# Tuning an antibody against human PPT2

PPT2 is a human lysosomal thioesterase. The site in question is a patch of its surface where exposed loops run beside short stretches of helix and strand, and the binder is an antibody Fv.

Target sequence: SYKPVIVVHGLFDSSYSFRHLLEYINETHPGTVVTVLDLFDGRESLRPLWEQVQGFREAVVPIMAKAPQGVHLICYSQGGLVCRALLSVMDDHNVDSFISLSSPQMGQYGDTDYLKWLFPTSMRSNLYRICYSPWGQEFSICNYWHDPHHDDLYLNASSFLALINGERDHPNATVWRKNFLRVGHLVLIGGPDDGVITPWQSSFFGFYDANETVLEMEEQLVYLRDSFGLKTLLARGAIVRCPMAGISHTAWHSNRTLYETCIEPWLS

Starting design: VH: QVQLVQSGAEVKKPGSSVKVSCKASGGTFSNYAISWVRQAPGQGLEYLGYIIPEYGVANYNEKFKGRVTITADKSTSTAYMELSSLRSEDTAVYYCARGSKWFDSTPYYMDVWGQGTMVTVSS VL: DVVMTQSPLSLPVTLGQPASISCRSSQSLVHSDGNTYLYWFQQRPGQSPRRLIYKVSNRDSGVPDRFSGSGSGTDFTLKISRVEAEDVGVYYCMQGTYWPPTFGQGTKLEIK

The two are predicted to dock like this:
């Protein structure tokens, strides 16, 4: 039988969005128990990410307990950040494949319709004024906002991303790294036609330098210092990169070619 | 310096399949996207799809989905395009072209082109 | 699919005179990363396409400086400041911002 699959949705999302993904899993892995977590739906996805991590943790514990041989995570967009934090804070997780589906793993620095809806007078160049305030950090979007032109403010103000990346000293950093390293595979999925994740290479732990030149994962300080285990995972052969052009942000979980190429092989 | 050399011309019957090869030499292959484009006689250019050989990831223009398969062999630096259920309107010159590195940009960069392979479909 | 419309489709030009080819897209070609993925290709008679211009205005290595590209949003232009005999062929614009990439119909440049 196949390991159970837990699905974590993204910003302004709900479990219904994954109906096609569920169909694909049923076709290729019949009998797989798939749970799409129905927490922090819609506007609740704007709540602070640590609050979401706590809620999702409580939901996954009984599922993992019933599956001692392990589970898989499929985590979409903002949900991929929730899942990475889960893997860090849970010393008892049994996740084999962590499948990150177009998630802003190194942060976001883009003018999107979501930002215009939430902060209509702001642009990426000035959003740091809102996001790097205590009030701004109460919104999930700001928890992973990463302005490459205000790195000192990011490092000081980020209540989530700078901590889970090990970019700011934290007493739990060593434990979080140990816990994250218990994952069997880290599967990174994304592509240039996403249209929302900016830079799209954030889904592969790439990000802008101060000149807005994208540096690869292996060029990032957090990789070089092995702050939360990326270098160790790569050396083990545990990081799988599956870039695919031609897929928009809302289509990652409803594209059969993407599923068959990038997801299916990791659902043992 | 990189060159893309394609297999020779083919004549095919309707309903059959064709497989065109594209071999890269004089440069790196596996971490670039390899695109396929066709041109019917006297007509313009039409994009078919691409592959990123390092990851075995391919995607196709929806117009051709179900009939086209693009593959690659990293050990021989060769990409392949196979088109099935051939019709007379598939008569065209088929080109491969090297795209960008997967990480830098979209796969549509197409800075180096093969010489083209004429495929003729006739009864 | 994004529709790319070229004009003119046929362009007879006297040697030494300028030529201008227009390309219009059905929607803005500005990518979320801020780049505009608009390309120009030249296909000489009997040859494979050759890229001349990438990202609107950047000339490829080995392309003469008499070729220039310009434009923004939905409207783009390829200019040849002084047409030479070797410039005969068909010119295509292509967009690479949206999947799938799409080409204009082509502009056949001829010496009159």
């Amino acid at each position: 039988s196949y390991k159970p699959v837990i699905v974590v949705h993204g910003l302004f999302d709900s479990s219904y969005s994954f109906r096609h993904l569920l169909e694909y899993i049923n076709e290729t892995h019949p009998g797989t128990v798939v749970t799409v977590l129905d927490l922090f739906d819609g506007r609740e996805s704007l709540r602070p990410l640590w609050e979401q991590v706590q809620g999702f943790r409580e939901a996954v514990v009984p599922i993992m307990a019933k599956a001692p041989q392990g589970v898989h995570l499929i985590c979409y967009s903002q949900g991929g950040l929730v899942c990475r934090a889960l893997l860090s804070v849970m010393d008892d997780h049994n996740v084999d494949s962590f499948i990150s589906l177009s998630s802003p793993q190194m942060g976001q620095y883009g003018d999107t319709d979501y930002l215009k809806w939430l902060f209509p007078t702001s642009m990426r160049s000035n959003l740091y004024r809102i996001c790097y305030s205590p009030w701004g950090q109460e919104f999930s979007i700001c928890n992973y906002w990463h302005d490459p032109h205000h790195d000192d403010l990011y490092l000081n103000a980020s209540s989530f991303l700078a901590l889970i990346n090990g970019e700011r000293d934290h007493p739990n950093a060593t434990v979080w790294r140990k816990n994250f390293l218990r994952v069997g595979h880290l599967v990174l999925i994304g592509g240039p036609d996403d249209g929302v994740i900016t830079p799209w290479q954030s889904s592969f732990f790439g990000f802008y330098d101060a000149n807005e030149t994208v540096l690869e994962m292996e060029e990032q300080l957090v990789y070089l210092r092995d702050s939360f285990g990326l270098k160790t995972l790569l050396a083990r052969g545990a990081i799988v990169r599956c870039p695919m052009a031609g897929i928009s942000h809302t289509a990652w979980h409803s594209n059969r070619t993407l599923y068959e190429t990038c997801i299916e092989p990791w659902l043992s | 310096q990189v060159q893309l050399v394609q297999s020779g011309a083919e004549v095919k019957k309707p309903g059959s399949s064709v497989k065109v090869s594209c071999k890269a030499s004089g440069g790196t292959f596996s971490n670039y996207a390899i695109s396929w484009v066709r041109q019917a006689p006297g007509q313009g250019l039409e994009y078919l799809g691409y592959i990123i050989p390092e990851y075995g990831v391919a995607n196709y223009n929806e117009k051709f989905k179900g009939r086209v398969t693009i593959t690659a062999d990293k050990s021989t630096s060769t990409a392949y395009m196979e088109l099935s259920s051939l019709r007379s309107e598939d008569t065209a010159v088929y080109y491969c072209a090297r795209g960008s590195k997967w990480f830098d940009s979209t796969p549509y960069y197409m800075d180096v082109w093969g010489q083209g392979t004429m495929v003729t479909v006739s009864s | 699919d994004v529709v790319m419309t070229q004009s003119p489709l046929s362009l007879p030009v006297t040697l030494g005179q300028p030529a201008s080819i227009s390309c219009r897209s059905s929607q803005s070609l500005v990518h979320s990363d801020g780049n505009t993925y608009l390309y120009w290709f030249q296909q000489r008679p009997g040859q494979s396409p050759r890229r001349l211009i990438y990202k609107v205005s950047n000339r490829d290595s080995g392309v003469p400086d008499r070729f220039s590209g310009s434009g923004s949003g939905t409207d783009f232009t390829l200019k040849i400041s002084r047409v030479e005999a070797e410039d005969v062929g068909v010119y295509y614009c292509m967009q690479g911002t949206y999947w799938p990439p799409t080409f204009g119909q082509g502009t056949k440049l001829e010496i009159k």

All structures and binding outcomes here are computed, and none has been measured. H: and L: mark the antibody's heavy and light chains, and unprefixed residues belong to PPT2. Numbering is sequential along each chain and follows no antibody scheme.

In the starting model, H:W102 rests on W200, F204 and P243, while H:F103 lies against Q201 and V214 to E216. CDR-H2 follows the stretch from R241 to A245, and CDR-L1 meets P192 and G195. Each mutant is made from, and compared with, the baseline: the best design so far.

## 1. L:S32→Y

For L:S32→Y, predicted binding to the target is far lower. The serine sits against G195, but with tyrosine the model cannot place the antibody reliably. The large ring may be hard to accommodate among its present neighbours. The baseline stays.

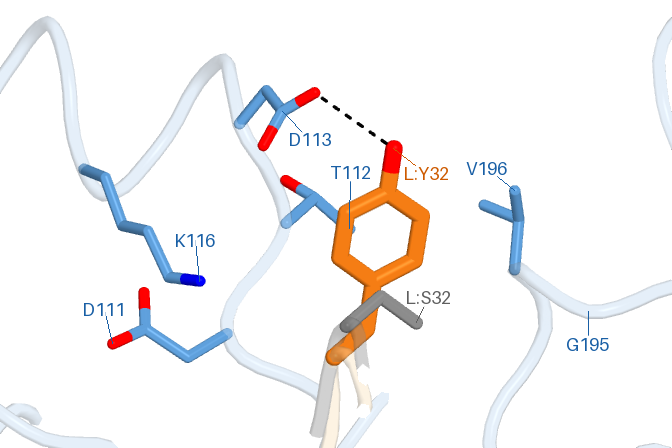
L:S32→Y near D111, G195 and V196, with the old binder overlaid on the new pose, the old side chain gray, the new one orange and target residues blue. The close-ups each come from a single predicted structure, whose polar contacts are dashed; only those that persist from model to model count as bonds in the text.

## 2. H:V57→T + H:D104→G

The predicted effect of H:V57→T + H:D104→G on binding is strongly detrimental. Threonine trades valine's contact with M244 for C242 and P243, and hydrogen-bonds to the P243 backbone. Glycine gives up a faint contact with Q201, while nearby H:P107 moves from A245 to P192, replacing H:T106 there. Glycine may loosen CDR-H3, but the two mutations cannot be separated, and neither is kept.

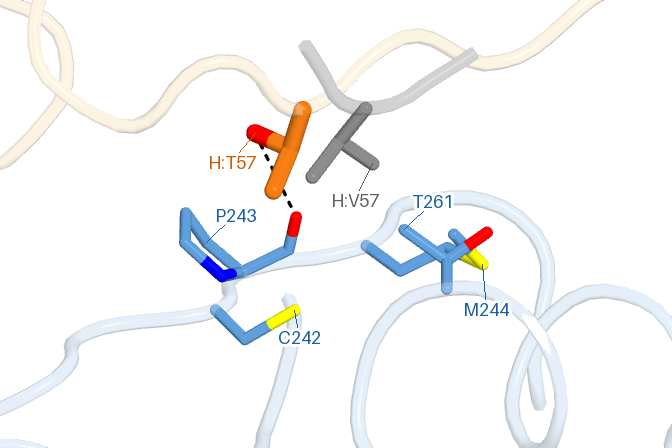
H:V57→T beside C242, P243, M244 and T261.

## 3. L:H31→R + L:S32→F

In this binder, L:H31→R + L:S32→F sharply reduces modelled binding. The histidine hydrogen-bonds to the P192 backbone and the serine touches G195, whereas the mutant has no trustworthy docked position. Enlarging two adjacent side chains could crowd this loop. The pair is dropped.

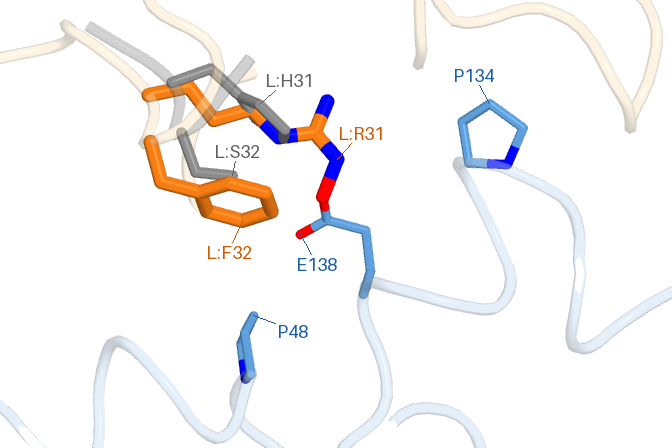
L:H31→R + L:S32→F with P48, P134 and E138, the old binder overlaid on the new pose.

## 4. H:A33→Y + L:S32→Y + L:D33→T

Predicted binding with H:A33→Y + L:S32→Y + L:D33→T improves greatly. H:Y33 reaches A245, where alanine has no lasting contact. L:Y32 spreads along D194 to I197 and hydrogen-bonds to the backbones of G195 and I197, and L:T33 newly grazes T198.

The same L:Y32 is harmful alone in mutant 1, so context matters. Removing the neighbouring negative charge may help it settle beside an acidic target loop, or H:Y33 may supply the gain. All three mutations enter the baseline.

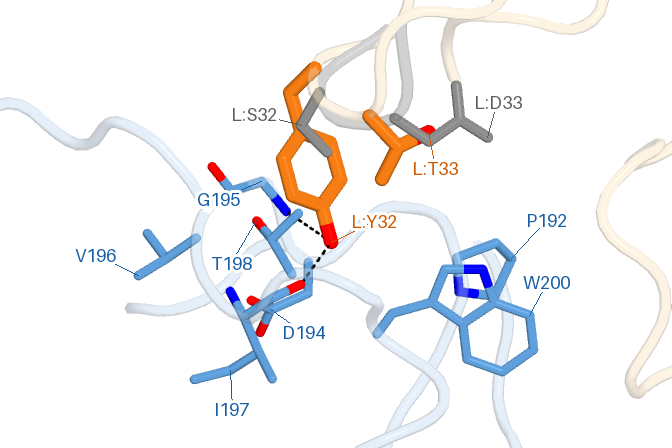
L:S32→Y + L:D33→T along the target loop from D194 to T198.

## 5. H:W102→I + H:F103→Y + H:Y108→W + L:W99→Q

For H:W102→I + H:F103→Y + H:Y108→W + L:W99→Q, computed binding is lower. The original residues cover the W200 and Q201 patch, hydrogen-bond to D193 and touch G246. The mutant docks differently, with H:I102 and H:Y103 near E51 and Q54, L:Q99 on W135 and H:W108 without a steady partner. Changing so many aromatic residues probably spoils the fit to the original site. The baseline is unchanged.

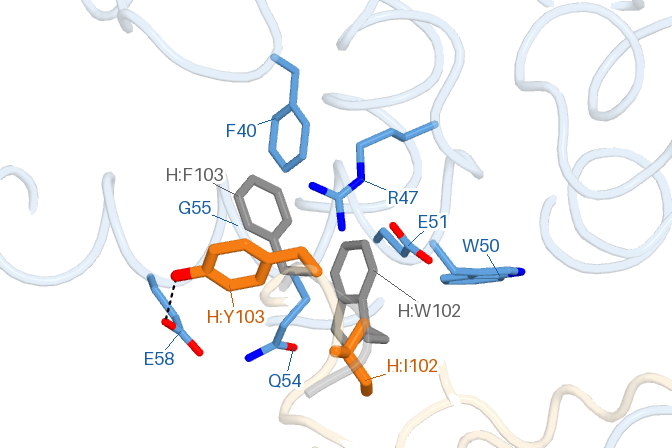
H:W102→I + H:F103→Y near F40, E51, Q54 and E58, the old binder overlaid on the new pose.

## 6. H:N31→T + H:Y50→I + H:V57→T + H:P107→A + L:H31→R

The effect of H:N31→T + H:Y50→I + H:V57→T + H:P107→A + L:H31→R on predicted binding is favorable. L:R31 keeps the hydrogen bond to the P192 backbone and adds a salt bridge to D193. H:T57, similar to valine in size but carrying a hydroxyl, adds a hydrogen bond to the P243 backbone.

H:I50 still touches A245 but loses tyrosine's hydrogen bond, and L:Y32 lets go of D194 and V196. H:A107 only brushes the target, and H:T31 makes no steady contact. The new polar interactions plausibly outweigh the losses, though neither is isolated. All five carry forward, including two that appear in the poorer mutants 2 and 3.

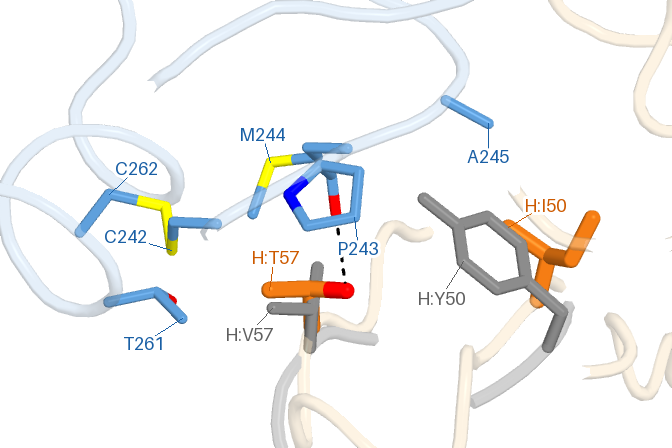
H:Y50→I + H:V57→T beside C242 to A245 and T261.

## 7. H:F103→D

In this binder, H:F103→D greatly reduces predicted binding. Phenylalanine lies against Q201 and E216, with its backbone hydrogen-bonded to Q201. Aspartate keeps none of this, the antibody shifts, and H:W102 loses W200, F204 and R241. The likely cause is twofold: a broad packing surface disappears, and a negative charge arrives near E216. The baseline keeps phenylalanine.

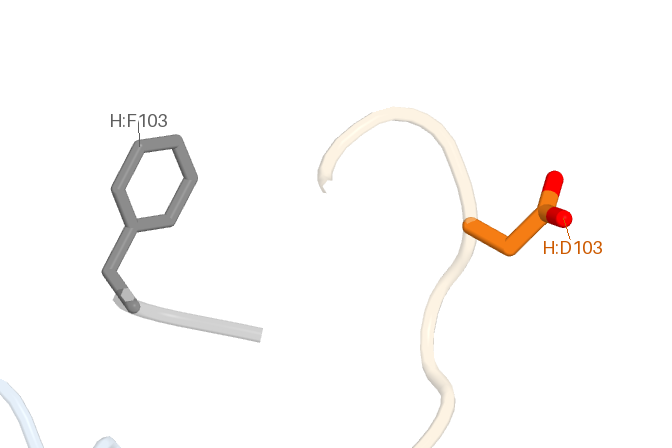
H:F103→D, the old binder overlaid on the new pose, with no target residue near enough to draw.

## 8. H:Y55→E + H:F103→N

Modelled binding with H:Y55→E + H:F103→N worsens severely. The baseline rests H:Y55 on R241 and P243, and H:F103 on Q201 and E216, but the mutant yields no dependable complex. Although glutamate could in principle pair with R241, small polar side chains seem unable to stand in for both rings. Neither mutation is retained.

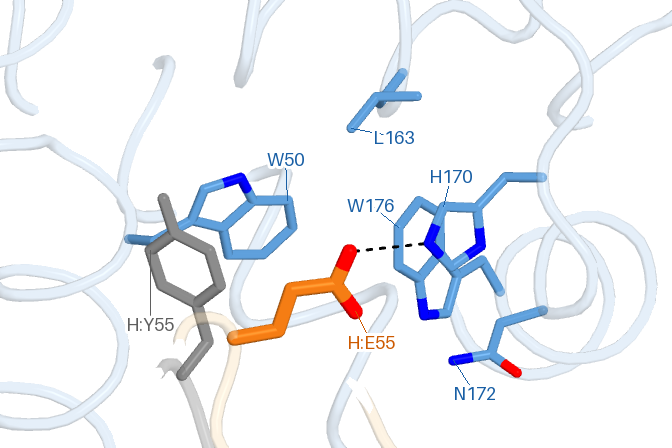
H:Y55→E with W50, L163 and W176, the old binder overlaid on the new pose.

## 9. H:G27→Y + H:G56→S + H:A107→P + L:Y98→K

For H:G27→Y + H:G56→S + H:A107→P + L:Y98→K, expected binding is about steady. Proline sits more firmly on P192 than alanine does, H:S105 gains a hydrogen bond to W200, and L:Y32 regains V196. The other mutated positions have little or no target contact before or after. The added contacts bring no clear benefit, and the baseline stands.

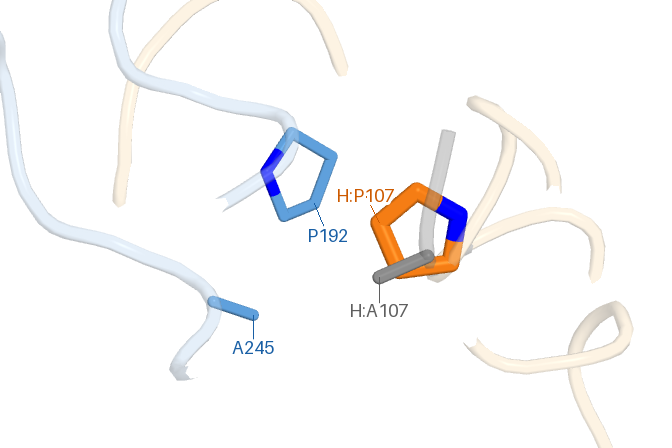
H:A107→P with P192 and A245.

## 10. H:G27→Y + H:K101→R + H:A107→P

The computed effect of H:G27→Y + H:K101→R + H:A107→P on binding is slightly favorable. Arginine forms a salt bridge with E216, where lysine has no steady partner, perhaps because its broad guanidinium group reaches the carboxylate more easily. The H:P107 and H:S105 contacts of mutant 9 reappear, and H:Y27 stays off the target. Arginine may contribute to the small gain, but it is not tested alone. This mutant becomes the baseline.

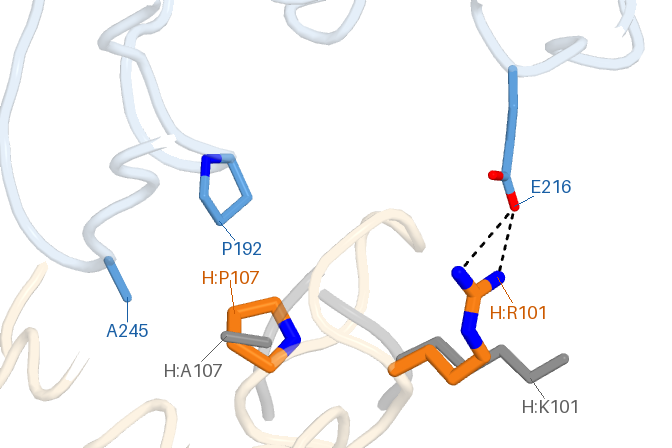
H:K101→R + H:A107→P with P192, E216 and A245.

## 11. L:Y32→S

In this binder, L:Y32→S does not appreciably alter predicted binding. Tyrosine lies against G195 and T198, which serine only skims. The ring is already less engaged than in mutant 4 and appears dispensable in this background. It nonetheless stays in the baseline.

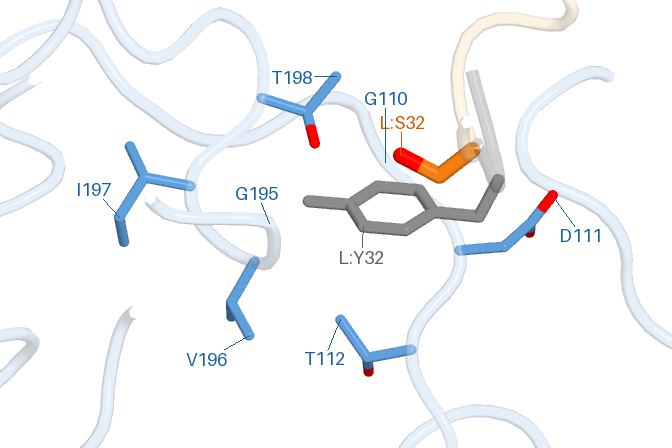
L:Y32→S near D111 and G195 to T198.

## 12. H:N59→W + L:Y32→F

Predicted binding with H:N59→W + L:Y32→F worsens greatly. In the baseline, asparagine hydrogen-bonds to the backbones of A245 and G246, and tyrosine touches G195 and T198. The mutant's placement is uncertain. Since serine can replace L:Y32, suspicion falls on the bulky tryptophan, which cannot mimic a compact amide. However, L:F32 also appears in the poor mutant 3 and may share the blame. Both mutations are discarded.

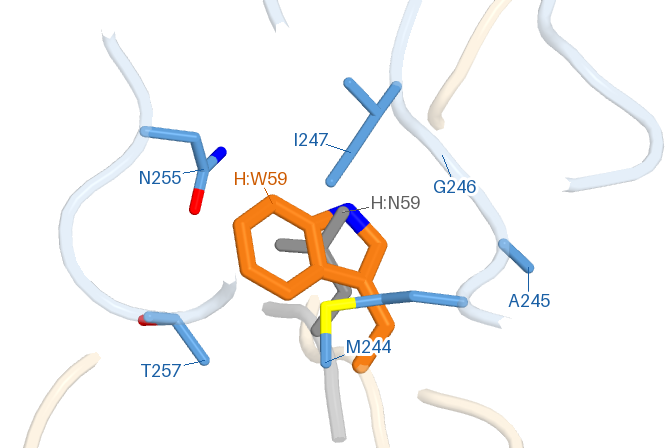
H:N59→W near M244 to I247, N255 and T257.

## 13. H:R101→K + L:T97→S

For H:R101→K + L:T97→S, modelled binding is roughly steady. The E216 salt bridge disappears, while serine grazes D193 as threonine does. L:R31 also loses its bonds to P192 and D193, and H:N59 its bond to G246. The contacts do not explain why these losses cost so little. The baseline remains.

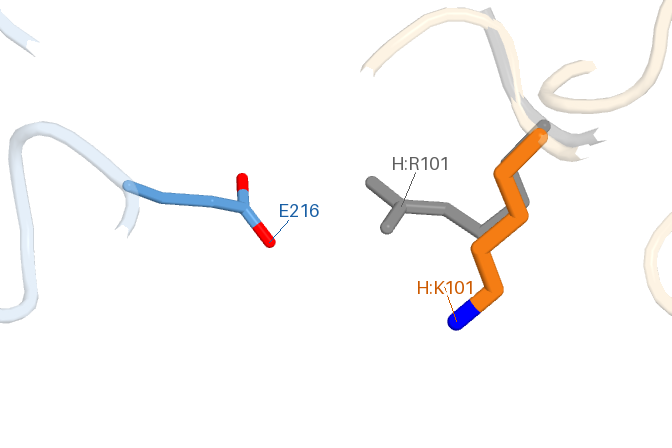
H:R101→K beside E216.

## 14. H:Y27→G + H:G56→S + H:R101→K

The predicted effect of H:Y27→G + H:G56→S + H:R101→K on binding is essentially neutral. The E216 salt bridge and the H:N59 bond to G246 vanish again, while H:T57 picks up C242. H:G27 has no steady contact, and H:S56 skims T261 as glycine does. Together with mutant 13, this suggests that H:R101 offers a small advantage at most. None of the three is adopted.

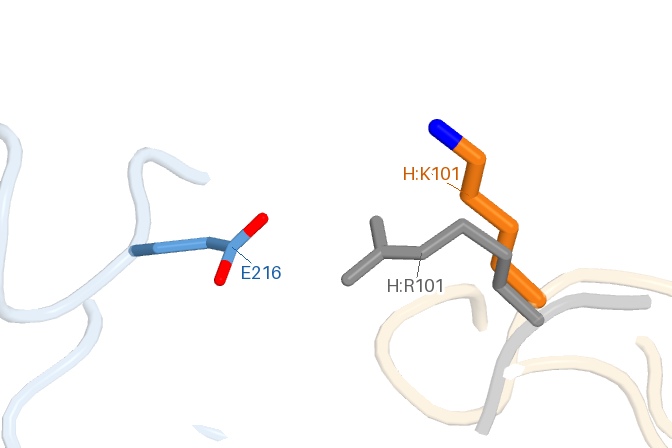
H:R101→K and the target's E216.

## The resulting design

The best design is mutant 10, which combines the mutations accepted in mutants 4, 6 and 10. It is predicted to bind far better than the start, and its interface is modelled with confidence.

Final design: VH: QVQLVQSGAEVKKPGSSVKVSCKASGYTFSTYYISWVRQAPGQGLEYLGIIIPEYGTANYNEKFKGRVTITADKSTSTAYMELSSLRSEDTAVYYCARGSRWFDSTPYYMDVWGQGTMVTVSS VL: DVVMTQSPLSLPVTLGQPASISCRSSQSLVRYTGNTYLYWFQQRPGQSPRRLIYKVSNRDSGVPDRFSGSGSGTDFTLKISRVEAEDVGVYYCMQGTYWPPTFGQGTKLEIK

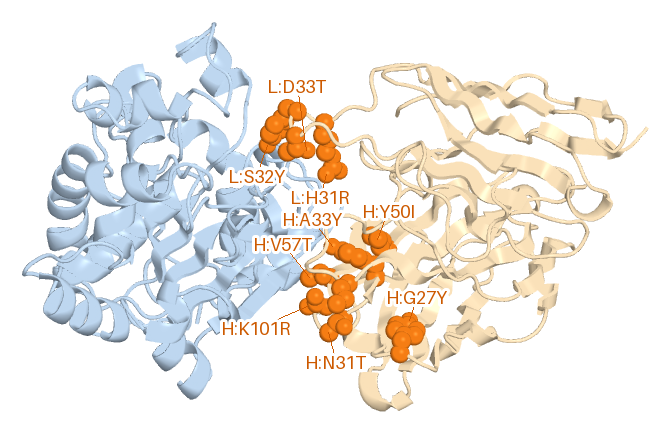
The whole final complex, with PPT2 pale blue, the antibody pale orange and side chains that differ from the start as orange spheres.

## What PPT2 wants from a binder

The predictions favor an aromatic core: H:W102 on W200, F204, R241 and P243, H:F103 on Q201 and V214 to E216, and H:Y55 on R241 and P243. The evidence is firmest for H:F103, the only one mutated alone.

Around that core, they favor compact polar side chains that bond to exposed backbone, with H:T57 at P243 and H:N59 at A245 and G246. The best model also sets H:Y33 on A245, H:P107 on P192 and L:W99 on G246, and meets acidic D193 with L:R31 and H:Y108, though all of these are tested only in combinations. There is more freedom at H:101, which accepts arginine or lysine, and at L:32, which accepts tyrosine or serine in the final background.

The predictions argue against an acid at H:103, replacing several interface aromatics at once and, less certainly, a bulky residue at H:59 or glycine at H:104. A large ring at L:32 needs care, because its predicted effect depends on the mutations that accompany it.